The target is a Cyclobacterium HAD-superfamily hydrolase, subfamily IA, variant 1.

Target sequence: MKTPIKLAVFDMAGTTINNNAVVPQLLLKAFLSNGFDQLNLDLVDEKTGYAIPEAIRQILSAHPTYYKALSEAMAEKIYETFKQEIEHHYKAKPDISQIEDAMEVFEALQQLGIKIGLNTNLDRATANLLLKGVGWENHPLIDITVCSDEVAKGRPYPDMILRMMASLGIGSPTEIIKIGDTMVDILEGQQSGCMMSIGITSPRYNYDKLMRANPTHIVSALYEIIPLVTSVFTKIPEENK

Starting minibinder: MRLVEEIEMTLEADDSQLERALRIVKYFERFYLKFYKRQGATSVEVEKRREGDLLYVTFRFYSDD

Predicted starting complex, target first:
Amino acid sequence: MKTPIKLAVFDMAGTTINNNAVVPQLLLKAFLSNGFDQLNLDLVDEKTGYAIPEAIRQILSAHPTYYKALSEAMAEKIYETFKQEIEHHYKAKPDISQIEDAMEVFEALQQLGIKIGLNTNLDRATANLLLKGVGWENHPLIDITVCSDEVAKGRPYPDMILRMMASLGIGSPTEIIKIGDTMVDILEGQQSGCMMSIGITSPRYNYDKLMRANPTHIVSALYEIIPLVTSVFTKIPEENK
Amino acid sequence: MRLVEEIEMTLEADDSQLERALRIVKYFERFYLKFYKRQGATSVEVEKRREGDLLYVTFRFYSDD
């Protein structure tokens, strides 16, 4: 007998909020500003699914010459540069919009008694800029948000999802689905033990890239998640007082 | 008429929950039709079948070809 789904966890940037392309571009700029000019966008982008401090360490440690420059002080300097760049970007008031149909999909899941969680590889300060920009600050359809600096280990570790479970009273990760647009999102769902670990394709992260993480499903639009949920036995929610 | 898409839904609802289950089906009829209109759908047929506490629903979306 299948366990009912009680929580859907979505990534923010690139999955539910436009601006995913900004994060790897600004991280690359932070490396360039600190003298690391032999990097390219593809290498940086491959790591931006991780919490940004961890992505920085992985990029430096994997580089054939820059691994010698890796230190906690240097990683922190790059991260401080990144935080300044991303703050400047969002203070310039870029157009921040939802990924098509995100709020309609959240509402549809709520009809089935499924709570909405958002998590991110970004820190709380940056996530709040995104949430404010898209109009999702304290939105009634969003039950919880968790950021990478609020847990000990970011993606792909289960820490953020476990925090949501504790906060919402969810007893098993098999009652959860995870949706994201990177391989690290898919790995997060798998390592957490989620019922489904769903990849959503984007211009920067195609079907073949997502398949490398062996997702449960791949979709090309958020509304396609609903049939996946409803094709499983769904207990209708009891009416609340 | 040409079939654009077929979607299945299974709800667990006893007799006391049946009216609520049918409201959920109606909600998703409207939800899906909105998205499949972008693919040329002009109508939807909803087939419902109940077996005990399980309600099986099939949505079929058609275009006017």

All structures and outcomes here are computed predictions, untested by experiment.

The binder edit p.Glu47Lys is evaluated for its effect on binding, and the prediction is favorable. Neither side chain at this second-strand position keeps contact with the target, so contacts do not explain the gain. The edit enters the running best.

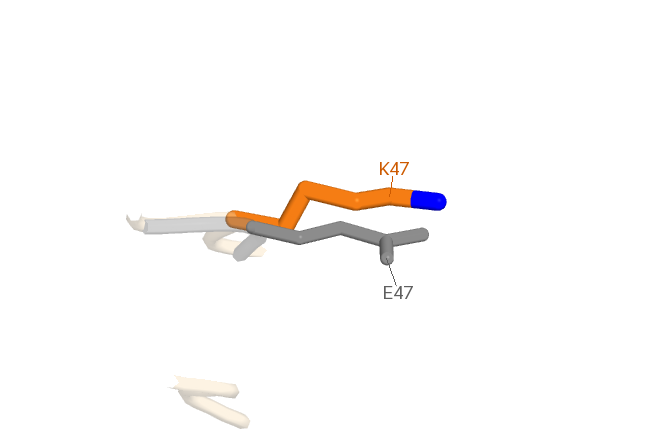
The p.Glu47Lys site, old side chain gray and new orange, with no target residue (blue in other close-ups) near enough to draw. In every panel, a dashed line is a polar contact in that particular model; the discussion ignores those that don't recur across predictions.

If p.Phe35Leu is introduced, binding is expected to weaken. On the binder's first helix, Phe35 rests against target Asp101 and Tyr223. The smaller leucine reaches only Tyr223, and binder Lys34 loses its salt bridge to target Glu104. The ring probably fills this space better, and it stays.

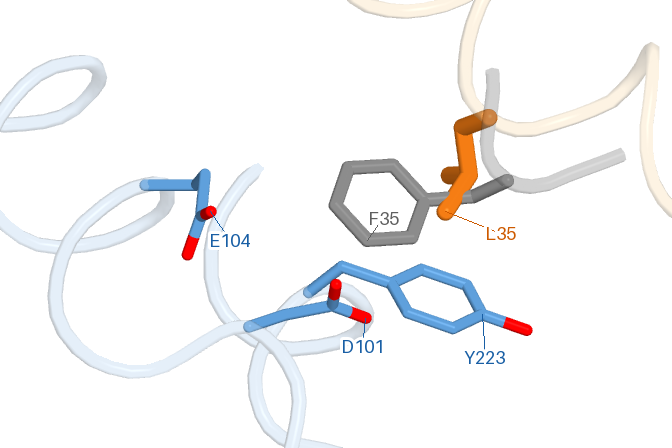
The p.Phe35Leu edit with target Asp101, Glu104 and Tyr223.

Together, p.Glu12Lys and p.Arg38Glu leave a far weaker predicted binder, with no reliable placement. Binder Glu12, on the first strand, had touched target Phe233, while helical Arg38 formed salt bridges with target Glu100 and Asp101. Glutamate plausibly repels those acids, though neither reversal is isolated. Both are discarded.

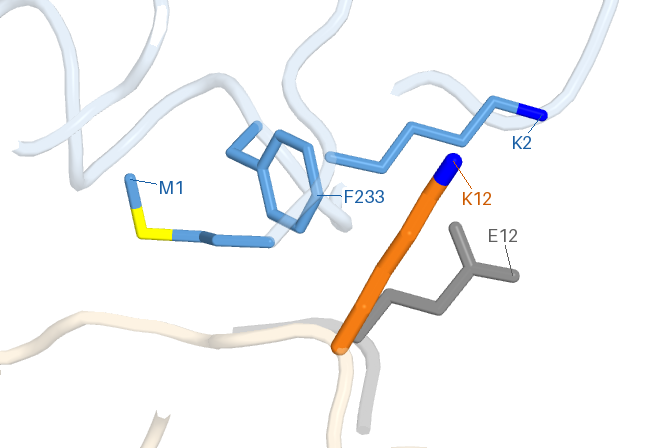
The p.Glu12Lys edit overlaid on the earlier pose, with target Met1, Lys2 and Phe233.

The p.Phe28Asn and p.Tyr32Val variant is one to drop, predicted to bind far worse. In the binder's helix, Phe28 had met target Ala108, Gln111, Leu112 and Ile226, and Tyr32 had covered target Ile226 and Pro227. The new pose is uncertain, but a polar amide and a short valine probably cannot cover this largely nonpolar patch.

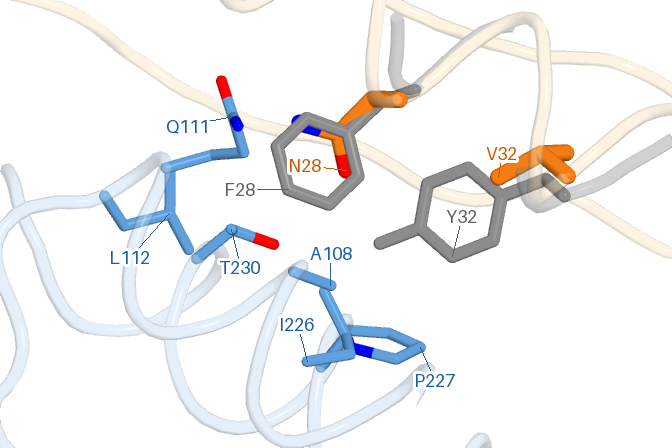
The p.Phe28Asn and p.Tyr32Val edits overlaid on the earlier pose, with target Ala108, Leu112, Ile226 and Pro227.

Due to p.Ile7Val and p.Glu8Arg, the modelled interaction is reinforced. On the binder's first strand, valine preserves the contact with target Pro227. Binder Glu8 only grazed target Thr230 and Ser231, whereas Arg8 hydrogen-bonds through its backbone to Thr230. The strand may sit better, though neither edit can be credited alone. Both are carried forward.

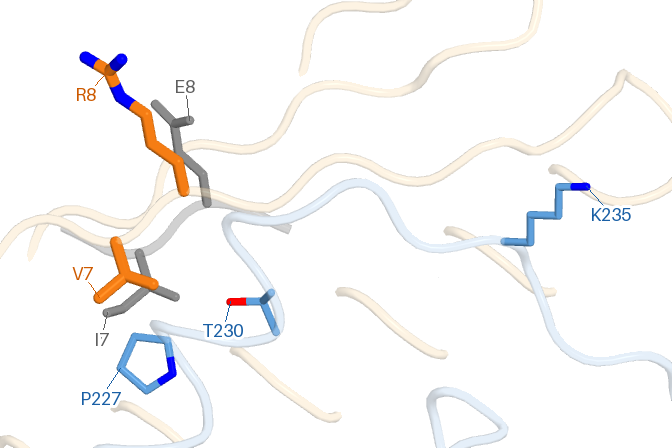
The p.Ile7Val and p.Glu8Arg edits with target Pro227, Thr230 and Lys235.

When p.Phe31Asp is evaluated, the prediction is strongly unfavorable. The binder's helical Phe31 had lain against target Ala108, Tyr223 and Ile226, and the variant cannot be placed with confidence. Aspartate likely suffers from putting a charge on a nonpolar surface near target Glu104. Phenylalanine stays.

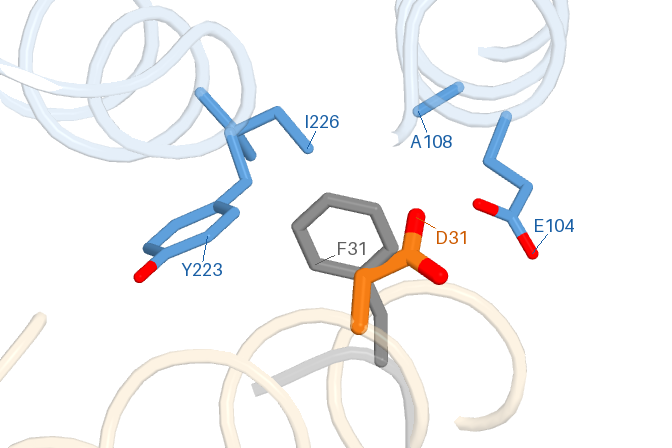
The p.Phe31Asp edit with target Glu104, Ala108, Tyr223 and Ile226.

If p.Ala21Tyr and p.Phe35Trp are introduced, predicted binding weakens sharply. Binder Ala21 had touched target Ile236, and binder Phe35 had met target Asp101, Glu104 and Tyr223. No dependable pose emerges. Either larger side chain might crowd the helix's contact face, and neither is kept.

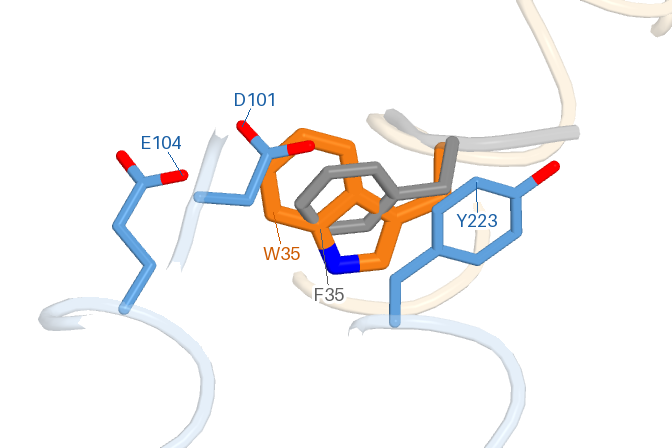
The p.Phe35Trp edit with target Asp101, Glu104 and Tyr223.

The pair p.Leu22Glu and p.Tyr32Phe leaves a stronger predicted binder, which becomes the running best. Binder position 22, on the helix, has no lasting target contact either way. Binder Phe32 still covers target Ile226 and Pro227 but lacks tyrosine's hydrogen bond to target Thr230, suggesting that the ring suffices. Target Ile236 now meets binder Ala13 and Gln17 and loses Ala21. Which edit helps is unresolved.

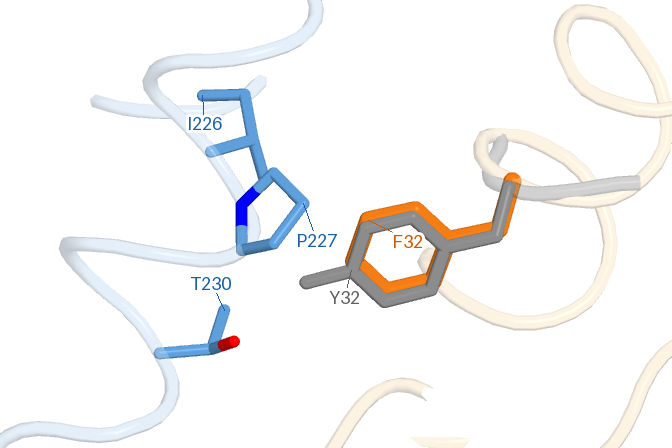
The p.Tyr32Phe edit with target Ile226, Pro227 and Thr230.

The p.Arg8Thr and p.Arg20Glu variant brings no predicted gain or loss and is not adopted. Binder Thr8 retains the backbone hydrogen bond to target Thr230 but not the one to Ser231. The binder's helical Arg20 had touched target Ile236, Glu238 and Glu239 and bonded to the Pro237 backbone; glutamate keeps only Ile236. New contacts, including a hydrogen bond from binder Arg23 to target Gln111, may compensate.

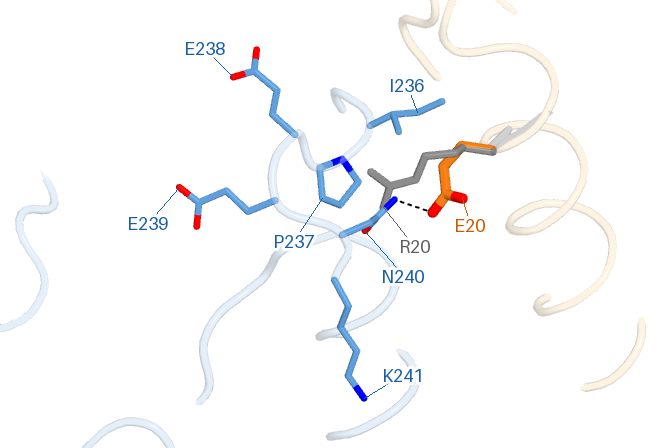
The p.Arg20Glu edit with target Ile236 through Lys241.

Due to p.Phe35Leu, now made in the updated running best, the modelled interaction is undermined. Leucine again touches only target Tyr223, giving up Asp101 and Glu104. The repeat suggests that the ring's reach matters in both backgrounds, and the edit is rejected.

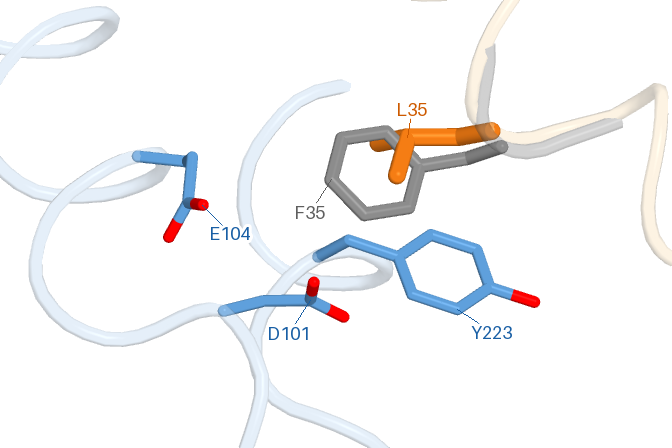
The p.Phe35Leu edit beside target Asp101, Glu104 and Tyr223.

The edits p.Arg23Lys and p.Phe31His are evaluated together, and the prediction is strongly unfavorable. Binder position 23, on the helix, holds no stable target contact before or after. Binder His31 keeps target Ile226 but loses Glu104 and Ala108, making the smaller, more polar ring the likelier, though unproven, cause. Neither is retained.

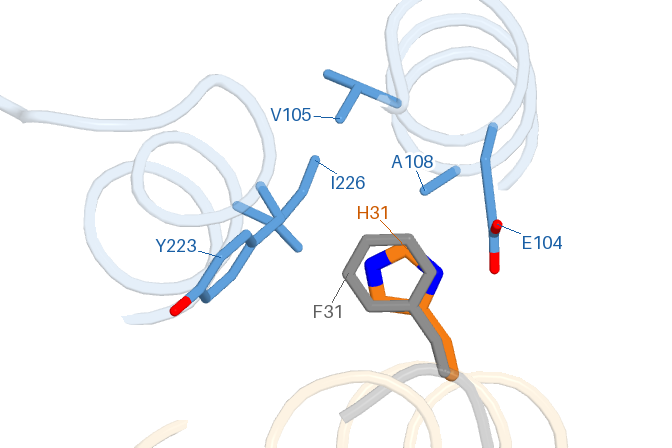
The p.Phe31His edit with target Glu104, Ala108, Tyr223 and Ile226.

If p.Val7Asn and p.Met9Arg are introduced, binding is expected to weaken greatly. Binder Val7 and Met9 had rested on target Pro227 and Thr230, respectively. The variant has no trustworthy pose, perhaps because polar and charged replacements remove the first strand's nonpolar footing. Both are dropped.

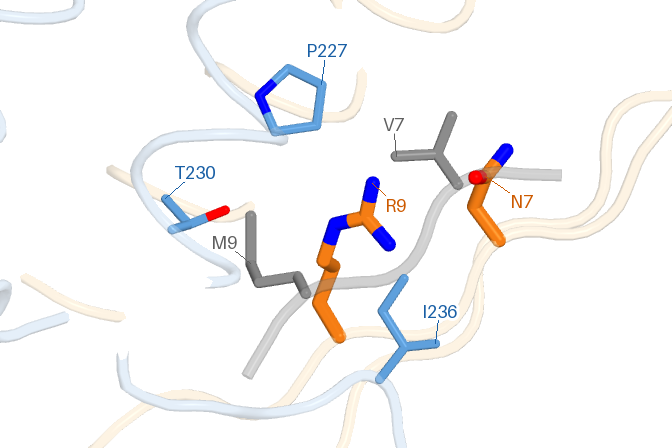
The p.Val7Asn and p.Met9Arg edits with target Pro227, Thr230 and Ile236.

The edit p.Leu11Trp leaves a weaker predicted binder and is set aside. On the binder's first strand, Leu11 only brushes target Leu112 and Thr234. Tryptophan presses against target Thr234 and Ile236 and hydrogen-bonds to Thr234, but binder Thr10 loses its backbone pairing with target Thr230. The added bulk may disturb the strand more than its contacts repay.

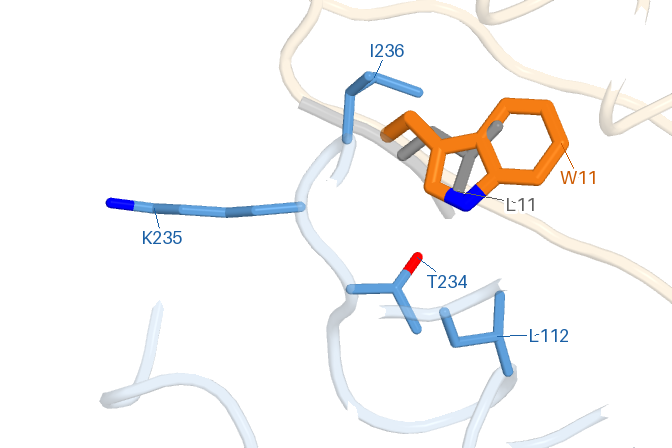
The p.Leu11Trp edit with target Leu112, Thr234 and Ile236.

The p.Arg8Ile and p.Phe31Trp variant is predicted to bind about equally well. Binder Ile8 keeps the bonds to target Thr230 and Ser231, which use its backbone. Binder Trp31 retains phenylalanine's contacts, adds target Val105 and Tyr223, and hydrogen-bonds to the target's Glu104 backbone. A larger aromatic seems to fit, but the running best is unchanged.

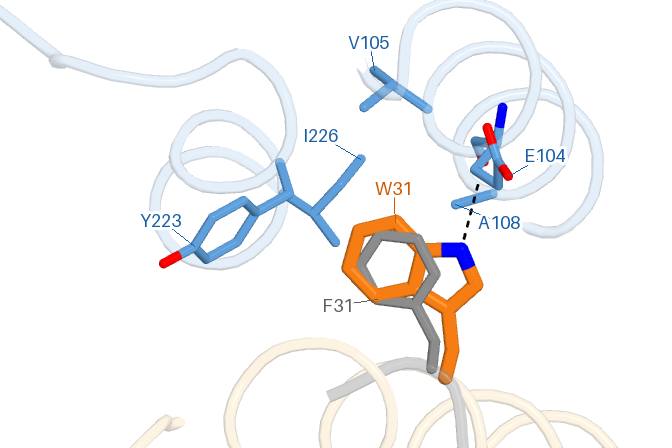
The p.Phe31Trp edit with target Glu104, Val105, Ala108, Tyr223 and Ile226.

With p.Arg20Glu alone, predicted binding is essentially undisturbed. Glutamate again keeps target Ile236 and loses Pro237, Glu238 and Glu239, while binder Arg23 gains a hydrogen bond to target Gln111. Arginine's hold on the target's acidic tail thus appears dispensable or replaceable. The edit is not carried forward.

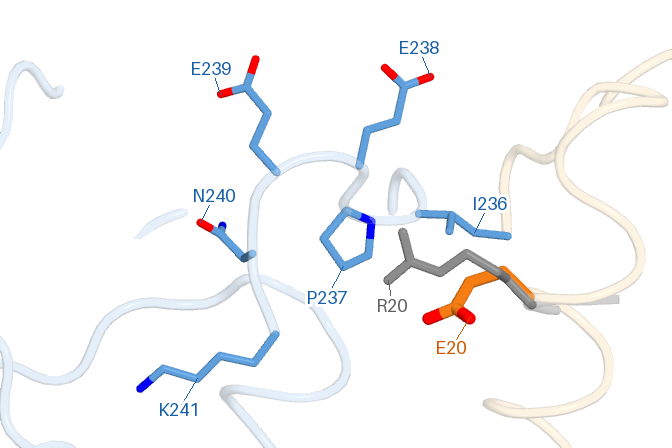
The p.Arg20Glu edit beside target Ile236 through Lys241.

When p.Tyr27Leu and p.Leu54Val are evaluated, the prediction is strongly unfavorable. Binder position 27, on the helix, trades target Ala108 and Gln111 for Glu104, and position 54, on the third strand, loses target Phe233. The binder shifts, and its residues 7 to 9 lose contacts with target Pro227 and Thr230. Either shortened side chain could be responsible, and both are rejected.

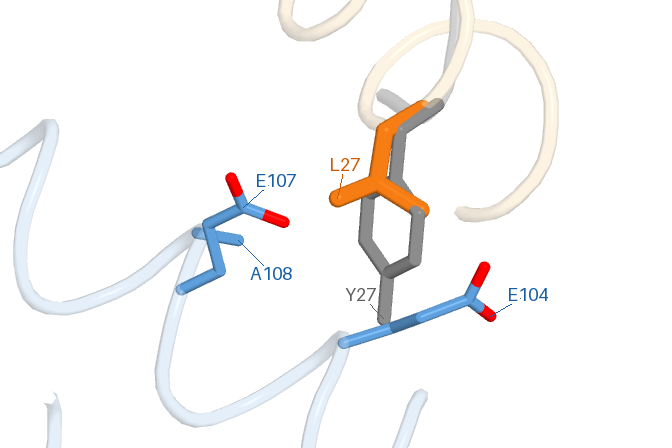
The p.Tyr27Leu edit, old binder overlaid on the new pose, with target Glu104, Glu107 and Ala108.

If p.Glu12Asp and p.Arg38Ile are introduced, predicted binding weakens. Binder Asp12 keeps target Phe233 and the backbone pairing with Thr234 but loses Lys235, and binder Ala13 leaves target Ile236. Uncharged binder Ile38 forfeits the salt bridges to target Glu100 and Asp101, plausibly the greater cost, although the edits are not separated. Neither is kept.

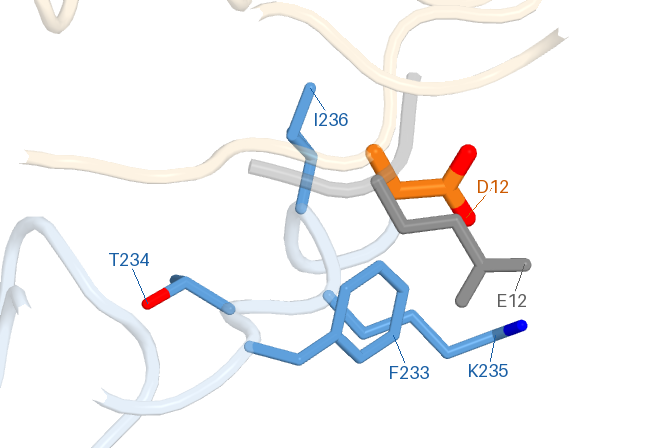
The p.Glu12Asp edit with target Phe233 through Ile236.

The overall best design carries p.Ile7Val, p.Glu8Arg, p.Leu22Glu, p.Tyr32Phe and p.Glu47Lys. It is predicted to bind far better than the start, with a confidently modelled interface.

Final sequence: MRLVEEVRMTLEADDSQLERAERIVKYFERFFLKFYKRQGATSVEVKKRREGDLLYVTFRFYSDD

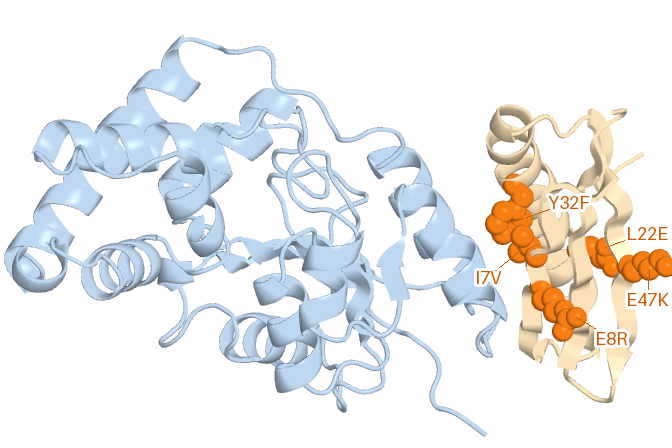
The final complex, target pale blue and binder pale orange, with side chains that differ from the start as orange spheres.

The predictions favor an aromatic helix face, with binder Tyr27, Phe28, Phe31, Phe32 and Phe35 covering the target helices around Ala108, Tyr223 and Ile226. Phenylalanine beats leucine at 35 and aspartate at 31, where tryptophan appears tolerated. Paired edits also argue against histidine at 31 and against removing the rings at 27, 28 and 32. At the edge, they favor a positive side chain at binder position 38, facing target Glu100 and Asp101.

The predictions also favor a binder strand whose backbone at 8, 10 and 12 pairs with target Thr230, Ser231 and Thr234, apparently supported by nonpolar side chains at binder positions 7, 9 and 54. Binder positions 8 and 20 accept quite different chemistry. Tryptophan at 11 is best avoided, as is enlarging 21 and 35 together, and extra contacts alone do not ensure better predicted binding.